The surface that this antibody Fv covered on its target, a PAS domain-containing protein from Gammaproteobacteria, ran from an acidic stretch at the start of a helix, across a loop joining two strands, to a tryptophan side chain. All structures and outcomes described here came from computation, and none from experiment.

Target sequence: MLFGRKSRAVESAAKDEDLAWRLDAIGQNVATIRFTPDGQILSANPLFLAAVGYSADELVGKHHRIFCDEDYQASAAYVRFWKELASGTPQRGVFKRLRRDGTPVWLEATYFPVKNAEGAVVEVQKIAA

Starting design: VH: DVQLQESGPSLVKPSQTLSLTCSVTGDSLSSRKLSWIRKFPGNRLEYMGFVNYNGGTNYNPSLKSRISITRDTSKNQYYLDLNSVTTEDTATYYCANGSLDYWGQGTLVTVSA VL: DIVLTQSPATLSVTPGNSVSLSCRASQSIIKALHWYQQKSHESPRLLIKYADQLESGIPSRFSGSGSGTDFTLSINSVETEDFGMYFCQQDFDSHRTFGGGTKLEIK

Predicted starting complex, target first:
Amino acid sequence: MLFGRKSRAVESAAKDEDLAWRLDAIGQNVATIRFTPDGQILSANPLFLAAVGYSADELVGKHHRIFCDEDYQASAAYVRFWKELASGTPQRGVFKRLRRDGTPVWLEATYFPVKNAEGAVVEVQKIAA
Amino acid sequence: DVQLQESGPSLVKPSQTLSLTCSVTGDSLSSRKLSWIRKFPGNRLEYMGFVNYNGGTNYNPSLKSRISITRDTSKNQYYLDLNSVTTEDTATYYCANGSLDYWGQGTLVTVSA
Amino acid sequence: DIVLTQSPATLSVTPGNSVSLSCRASQSIIKALHWYQQKSHESPRLLIKYADQLESGIPSRFSGSGSGTDFTLSINSVETEDFGMYFCQQDFDSHRTFGGGTKLEIK
């Protein structure tokens, strides 16, 4: 029983390390940012920060709308964008976003909901090129 | 309802600084961009630059050495300074919001000796 | 700089006829192309944003199309108040530029 417990613990730890290595490789090669289901920024990796010209401290606790033109953030389309994400519908396209200095950046990106075991959306992951 | 209005001198001598003010009423632009655009004789439009909500600026590369766009959020006013003007700077000058859907009336500035 | 080339420079039309105005970009700007009208002694008025989105309050006889490098403004059944200058403008990159304009005049 002790060797079986160590063996299962060693296999679980190895699987966890493999997942960590794969996630690290993705994070080093694509711009990523995470949100709450209603669009509050949870974290962003260095590639995303460089693309938008913000520091991490400036983003955490802010809403995704800071990356959007003012007329778009006030639009019904923007409300629907987050409503669909929160309900489990991915969003894909080429998006106009604003850097910190107000200049545009065009991001080919996918936003996809992250669901818990009960199927509820608990966050939104964005990957961008 | 946003209104923008340019004001300043209509005549400036060569080598002097052209200084204009944009006054904004009806809505606050303190959280928004403000742009300057000019229209030359012959109907050519040129985007000059903007000042962002945080005071940061972005300028047309051809003007970058001569232009300054600033703001006074307490007065809801925005300023254009263009240094070392020549007769080629004669134009109608407009201020506009960041999305360029609200424009001032424009003010003609002539650069002449 | 992204150069926008508008054609024709002048377009003469009898009211009631339809016209198309062309704007060509020197590189792909996706749909970051906007159309303005400027009548004599007036400020520019936004007509179409992002190639094909009609601005609120603009008559439905105006429409836009295109993406990438080739863009068109169409006016169905031109009315007398439509005569004036038309400009395209891009905001794809950090430096915005305008086209040279098309003058729409009565034939």
């Amino acid at each position: 029983m002790l060797f079986g417990r160590k063996s299962r613990a060693v296999e679980s730890a190895a699987k966890d390390e493999d997942l960590a290595w794969r996630l690290d490789a993705i994070g080093q090669n694509v711009a990523t940012i995470r949100f709450t289901p209603d669009g509050q920024i949870l974290s962003a990796n260095p590639l995303f920060l460089a693309a938008v010209g913000y520091s991490a401290d400036e983003l955490v606790g802010k809403h995704h709308r800071i990356f959007c033109d003012e007329d778009y953030q006030a639009s019904a389309a923007y409300v629907r964008f987050w409503k669909e994400l929160a309900s489990g519908t991915p969003q894909r396209g080429v998006f106009k976003r604003l850097r910190r200095d107000g200049t545009p950046v065009w991001l080919e990106a996918t936003y996809f909901p992250v669901k818990n075991a009960e199927g509820a959306v608990v966050e939104v992951q964005k990957i961008a090129a | 309802d946003v209104q923008l209005q340019e004001s300043g001198p209509s005549l400036v001598k060569p080598s002097q600084t052209l200084s204009l003010t944009c006054s904004v009423t009806g809505d606050s632009l303190s959280s928004r961009k403000l742009s300057w655009i000019r229209k030359f004789p012959g109907n050519r439009l040129e985007y000059m630059g903007f000042v962002n909500y945080n005071g940061g600026t972005n300028y047309n590369p051809s003007l970058k050495s001569r232009i300054s766009i600033t703001r006074d959020t307490s007065k809801n006013q925005y300023y254009l300074d263009l240094n070392s003007v020549t007769t080629e700077d004669t134009a109608t000058y407009y201020c506009a919001n960041g999305s360029l859907d609200y424009w001032g009336q424009g003010t003609l500035v002539t650069v002449s000796a | 700089d992204i150069v926008l080339t508008q054609s024709p420079a002048t377009l003469s039309v009898t009211p009631g006829n339809s016209v198309s105005l062309s704007c060509r970009a020197s590189q792909s700007i996706i749909k970051a192309l906007h159309w303005y009208q400027q009548k004599s002694h007036e400020s520019p008025r936004l007509l179409i944003k992002y190639a094909d989105q009609l601005e609120s309050g603009i008559p439905s006889r105006f429409s836009g199309s295109g993406s990438g490098t080739d863009f068109t403004l169409s006016i169905n059944s031109v009315e007398t108040e439509d005569f004036g200058m038309y400009f395209c403008q891009q905001d794809f990159d950090s430096h915005r530029t305008f086209g040279g304009g098309t003058k729409l005049e009565i034939k």

Binder residues are marked HC (heavy chain) or LC (light chain), and unmarked residues belong to the target. Numbering is sequential along each chain, not by an antibody scheme.

At the outset, HC Arg32 formed a salt bridge with Glu70, while HC Lys33, HC Phe50 and HC Asn52 met the loop from Arg100 to Gly102 and its neighbour Thr103. LC Tyr50 and LC Asp91 engaged Lys96, and LC Ile30, LC Ala32 and LC Phe92 lay against Trp106. This design was the first baseline, the best design so far, on which each trial was built.

Trial 1 combined HC G98R, HC D101T and LC D93S, and the prediction was that binding fell sharply. Neither HC residue had held a steady contact, and LC Asp93 had only grazed Pro104. The variant could not be placed reliably on the target, and no single replacement could be blamed.

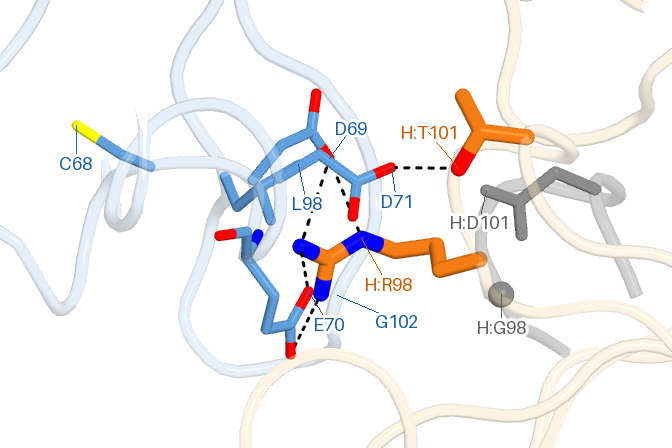
HC G98R and HC D101T near target Asp69, Glu70 and Asp71, with old side chains in gray, new ones in orange and target residues in blue. Here and below, any dashes link polar atoms that lie close in one sampled model; the discussion ignores those that don't recur across predictions.

After trial 2, HC N54F, the binder likely bound far more loosely. The asparagine, in CDR-H2, had just brushed Arg100, and no dependable complex emerged with phenylalanine. A large nonpolar ring may have suited this polar site poorly.

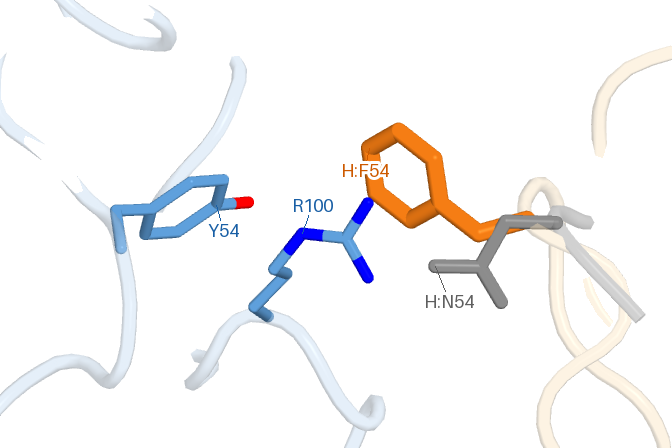
HC N54F beside target Tyr54 and Arg100.

Trial 3 set LC D93W against the baseline, and its predicted binding was far inferior. This CDR-L3 position had scarcely touched Pro104, yet with tryptophan the binding arrangement became uncertain. So faint an original contact did not explain the loss.

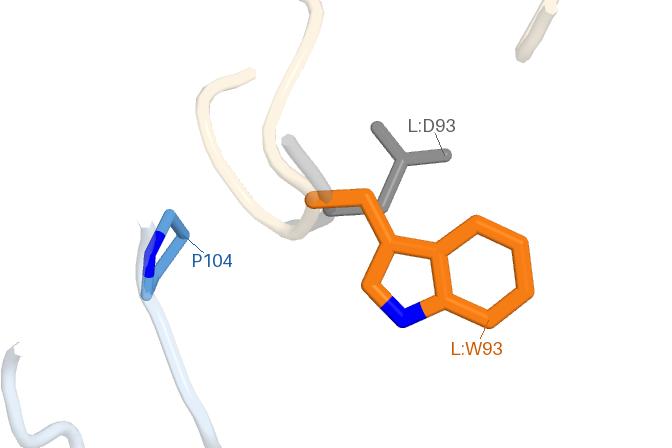
LC D93W beside target Pro104.

For HC N52H, in trial 4, modelled binding was far weaker. The asparagine had hydrogen-bonded to the backbone of Arg100 and Asp101, whereas histidine gave no trustworthy complex. Backbone bonds demand precise geometry, which the larger ring probably could not reproduce.

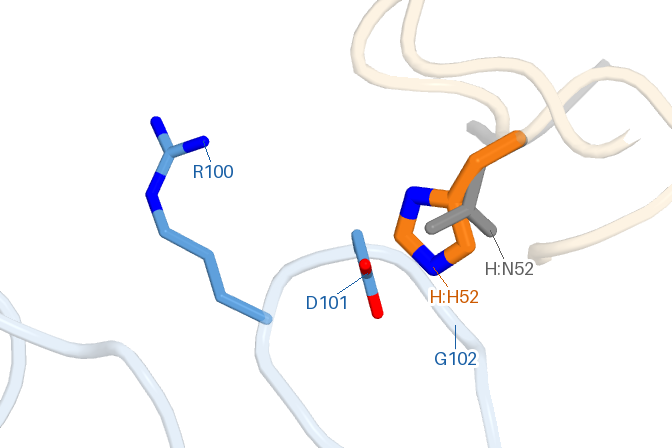
HC N52H beside target Arg100, Asp101 and Gly102.

With HC K33R, in trial 5, the binder was expected to bind more tightly. Lysine at this CDR-H1 position had touched Gly102 and hydrogen-bonded to its backbone. Arginine kept both contacts, lay against Leu98, and engaged Glu70 through a salt bridge and a hydrogen bond from its own backbone. HC Arg32 gave up its salt bridge to Glu70 but gained contacts with Tyr54, Ile66 and Leu98, and HC Asn58 left Thr103. Arginine's longer reach and multiple hydrogen-bond donors apparently let it span the acidic stretch and the loop. This variant became the baseline.

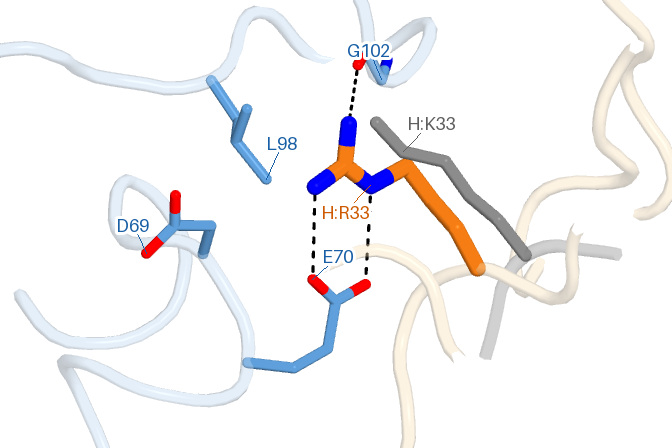
HC K33R among target Asp69, Glu70, Leu98 and Gly102.

Trial 6 compared HC G56I, HC S99T and HC D101S together with that baseline, and computed binding was superior. HC Ile56 rested on target Asp101, where glycine had made no steady contact. In CDR-H3, HC Thr99 traded serine's backbone-mediated bonds with Glu70 and Asp71 for a hydrogen bond to Asp71 and packing against both Asp69 and Asp71. HC Asp101 had sat close to the like charge of Asp71, and serine offered a hydrogen bond instead. HC Asn54 also gained a bond to the Arg100 backbone, while HC Arg32 lost several contacts. Added packing and relief of repulsion were both plausible causes, but could not be separated. All three replacements were carried forward.

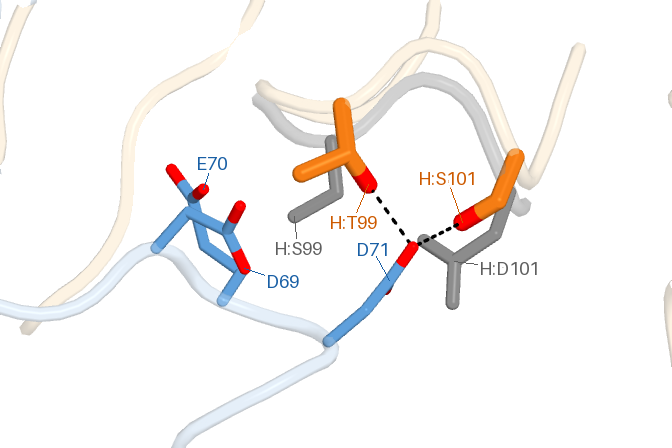
HC S99T and HC D101S beside target Asp69, Glu70 and Asp71.

The prediction for trial 7, HC T99R, was that binding went down. Arginine still packed against Asp69 and Asp71 and replaced threonine's hydrogen bond with a salt bridge to Asp71, while HC Arg33 gained one to Asp69. These contacts did not account for the decline. Perhaps the cost of confining and desolvating a long charged side chain outweighed them.

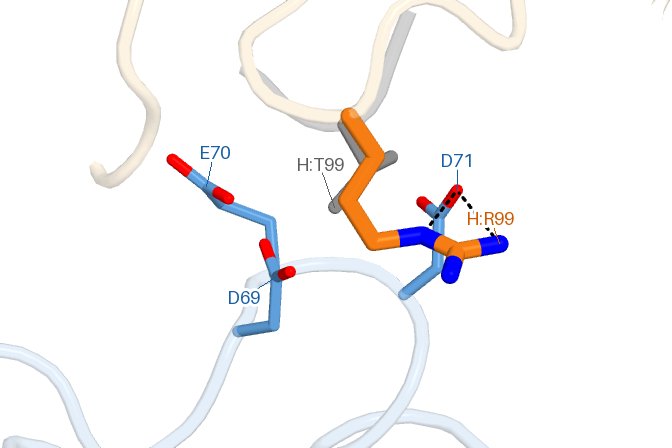
HC T99R beside target Asp69, Glu70 and Asp71.

After trial 8, LC S94Y, the binder likely bound as before. Serine and tyrosine both lay against Thr103, and the ring found no additional partner. The baseline was retained.

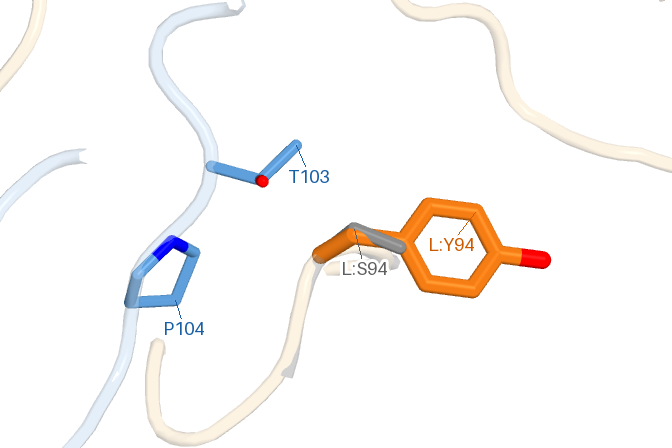
LC S94Y near target Thr103 and Pro104.

In trial 9, LC D93G was about level with the baseline in predicted binding. Glycine grazed Pro104 as aspartate had. The backbone hydrogen bond from LC Phe92 to Trp106 disappeared at no evident cost, but nothing was gained and the replacement was dropped.

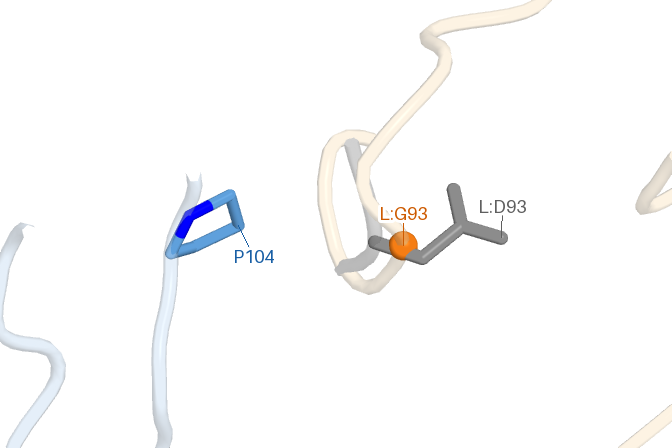
LC D93G beside target Pro104.

For LC F92L, in trial 10, computed binding was flat. Leucine preserved both the packing against Trp106 and the backbone hydrogen bond to it, suggesting that a nonpolar side chain sufficed without being aromatic. Phenylalanine stayed.

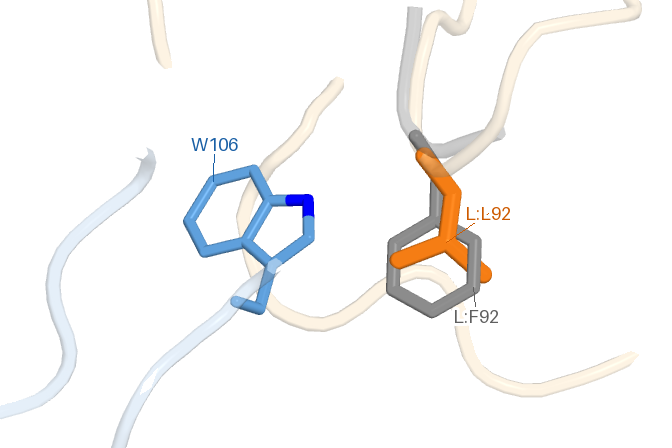
LC F92L against target Trp106.

With HC Y53V, in trial 11, the binder was expected to bind much as it had. The tyrosine had made only marginal contact with target Tyr54, and valine made no steady contact, though HC Asn52 gained a bond to the Asp101 backbone. Little seemed to depend on the ring in this baseline, which stood unchanged.

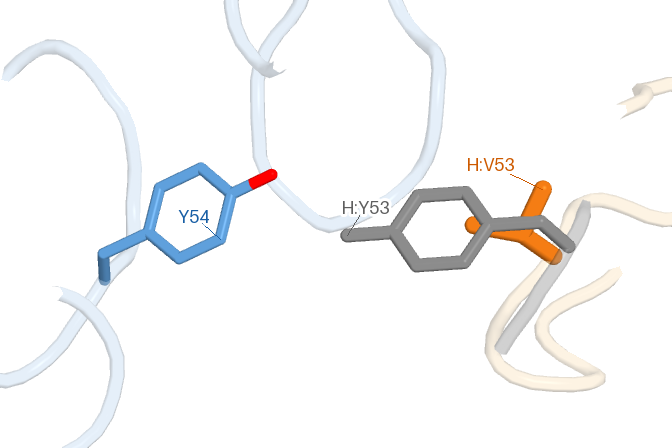
HC Y53V near target Tyr54.

Trial 12 set HC F50L against the baseline, and modelled binding was stronger. Both side chains packed against Gly102, so the differences lay nearby. HC Asn52 now touched Gly102, and HC Asn58 packed against and hydrogen-bonded to target Asp101, although HC Ser101 lost its bond to Asp71. The smaller leucine may have let CDR-H2 settle closer to the loop while still covering the glycine. It was kept in the new baseline.

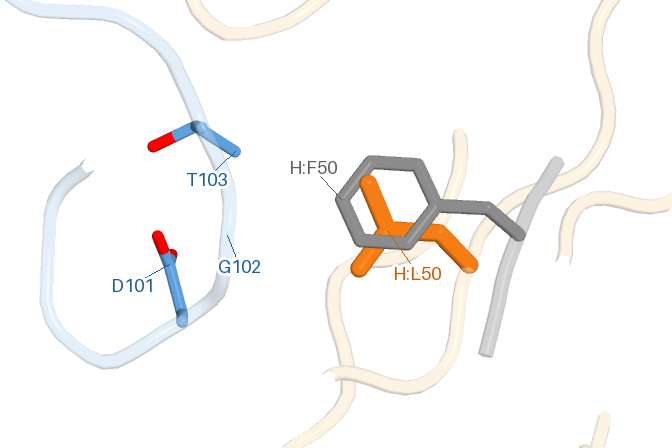
HC F50L beside target Asp101, Gly102 and Thr103.

Trial 13 combined HC L50R, HC Y53I and HC I56F, and predicted binding dropped steeply. HC Arg50 exchanged packing on Gly102 for a hydrogen bond to its backbone. HC Tyr53 had by now formed a hydrogen bond to Tyr54, which isoleucine lost, merely brushing Glu70. HC Phe56 covered Arg100 and Asp101 as isoleucine had. HC Asn52 gained a bond to the Asp101 backbone, but HC Arg32 and HC Arg33 lost contacts with Glu70, and HC Arg33 left Leu98. This disturbance of CDR-H1 may have mattered, but could not be traced to one replacement.

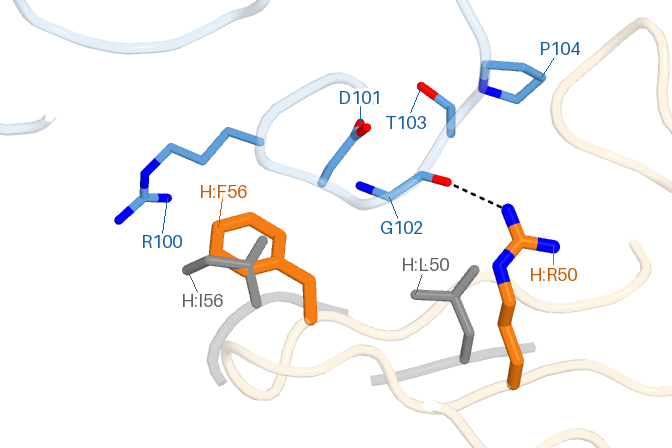
HC I56F and HC L50R along the target segment from Arg100 to Pro104.

After trial 14, HC L50S, the binder likely bound far more weakly. Serine lost leucine's contact with Gly102, HC Arg33 stopped packing there, and HC Asn58 let go of Asp101. With phenylalanine and leucine as comparisons, this suggested that the position needed moderate nonpolar bulk to meet a glycine, which has no side chain to fill the gap.

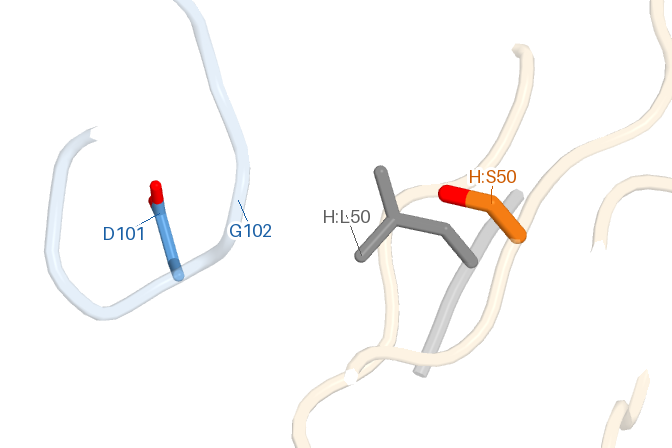
HC L50S near target Asp101 and Gly102.

The LC D93L variant of trial 15 was indistinguishable from the baseline in computed binding and was not adopted. Leucine extended aspartate's faint contact with Pro104 to Val105 and Trp106, but all remained glancing. The position appeared to tolerate small and medium side chains, though tryptophan had failed in the starting design.

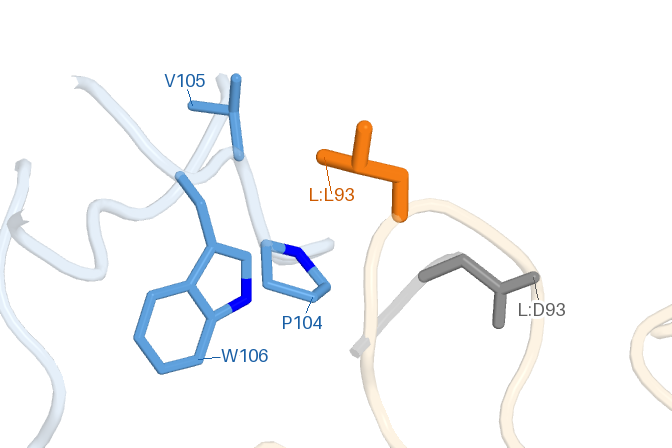
LC D93L near target Pro104, Val105 and Trp106.

For HC R33G, in trial 16, predicted binding was sharply down. Arginine's bonds and packing across Glu70, Leu98 and Gly102 shrank to a light touch on Glu70. HC Thr99 also stopped packing on Asp71, and the backbone bond to Trp106 shifted from LC Phe92 to LC Asp91. The arginine seemed to have steadied the interface beyond its own contacts.

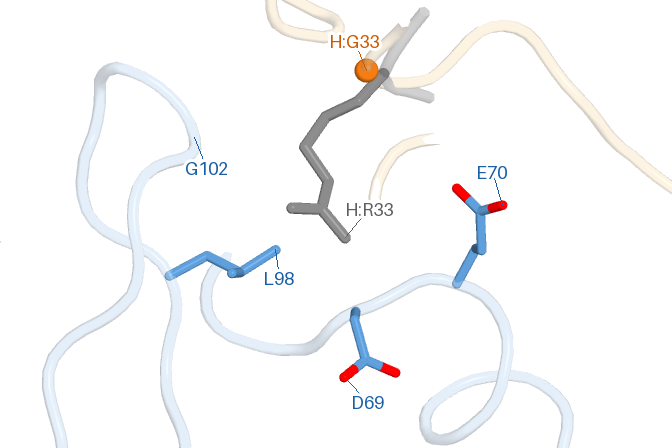
HC R33G near target Asp69, Glu70, Leu98 and Gly102.

After trial 17, which joined HC R33Q, HC I56L and HC T57I, the binder was expected to bind far more loosely. Glutamine, shorter than arginine and uncharged, only skimmed Glu70, Leu98 and Gly102. HC Leu56 kept the packing on Arg100 and Asp101, while HC Ile57 lost threonine's slight contact with Asp101. HC Asn97 gained a hydrogen bond to Glu70, but HC Asn58 released Asp101 and LC Phe92 lost its backbone bond to Trp106. Given the glycine result, removing the arginine was the likeliest cause, though it was not isolated here.

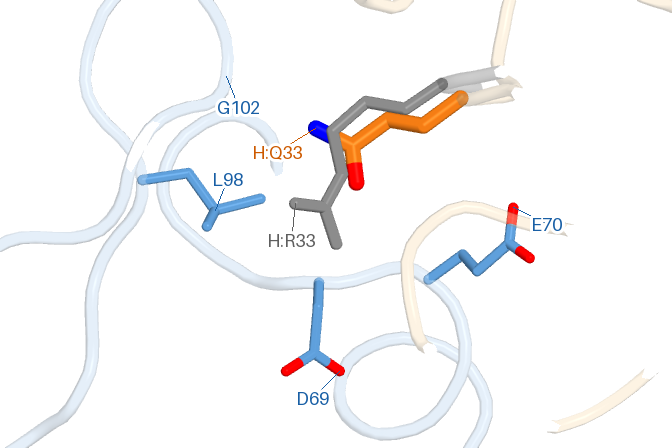
HC R33Q near target Asp69, Glu70, Leu98 and Gly102.

The best design overall was therefore that of trial 12, carrying HC K33R, F50L, G56I, S99T and D101S with an unchanged light chain. Its complex was modelled with confidence, and it was predicted to bind far better than the starting design.

Final design: VH: DVQLQESGPSLVKPSQTLSLTCSVTGDSLSSRRLSWIRKFPGNRLEYMGLVNYNGITNYNPSLKSRISITRDTSKNQYYLDLNSVTTEDTATYYCANGTLSYWGQGTLVTVSA VL: DIVLTQSPATLSVTPGNSVSLSCRASQSIIKALHWYQQKSHESPRLLIKYADQLESGIPSRFSGSGSGTDFTLSINSVETEDFGMYFCQQDFDSHRTFGGGTKLEIK

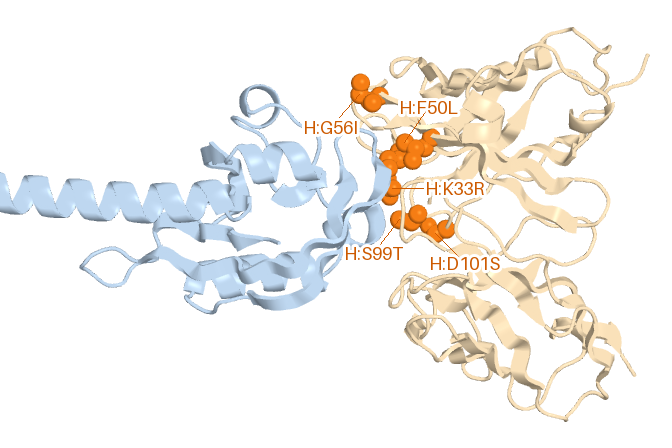
The whole final complex, with the target in pale blue, the binder in pale orange and side chains that differ from the start as orange spheres.

The predictions favored, above all, arginine at HC 33, linking Glu70 to Leu98 and Gly102. Along the loop they favored a medium nonpolar side chain at HC 50 and asparagines at HC 52 and HC 54 to bond with the target backbone. Isoleucine at HC 56 and small, neutral hydroxyl side chains at HC 99 and HC 101 were favored as a group. On the light chain, Trp106 was served equally by phenylalanine or leucine at LC 92, while the contacts of LC Tyr50 and LC Asp91 with Lys96 persisted but were never tested. The changes to avoid, on these predictions, were removing the arginine at HC 33, shrinking HC 50 to serine, placing rings at HC 52 or HC 54 or tryptophan at LC 93, and adding arginine at HC 99 simply because the target nearby was acidic.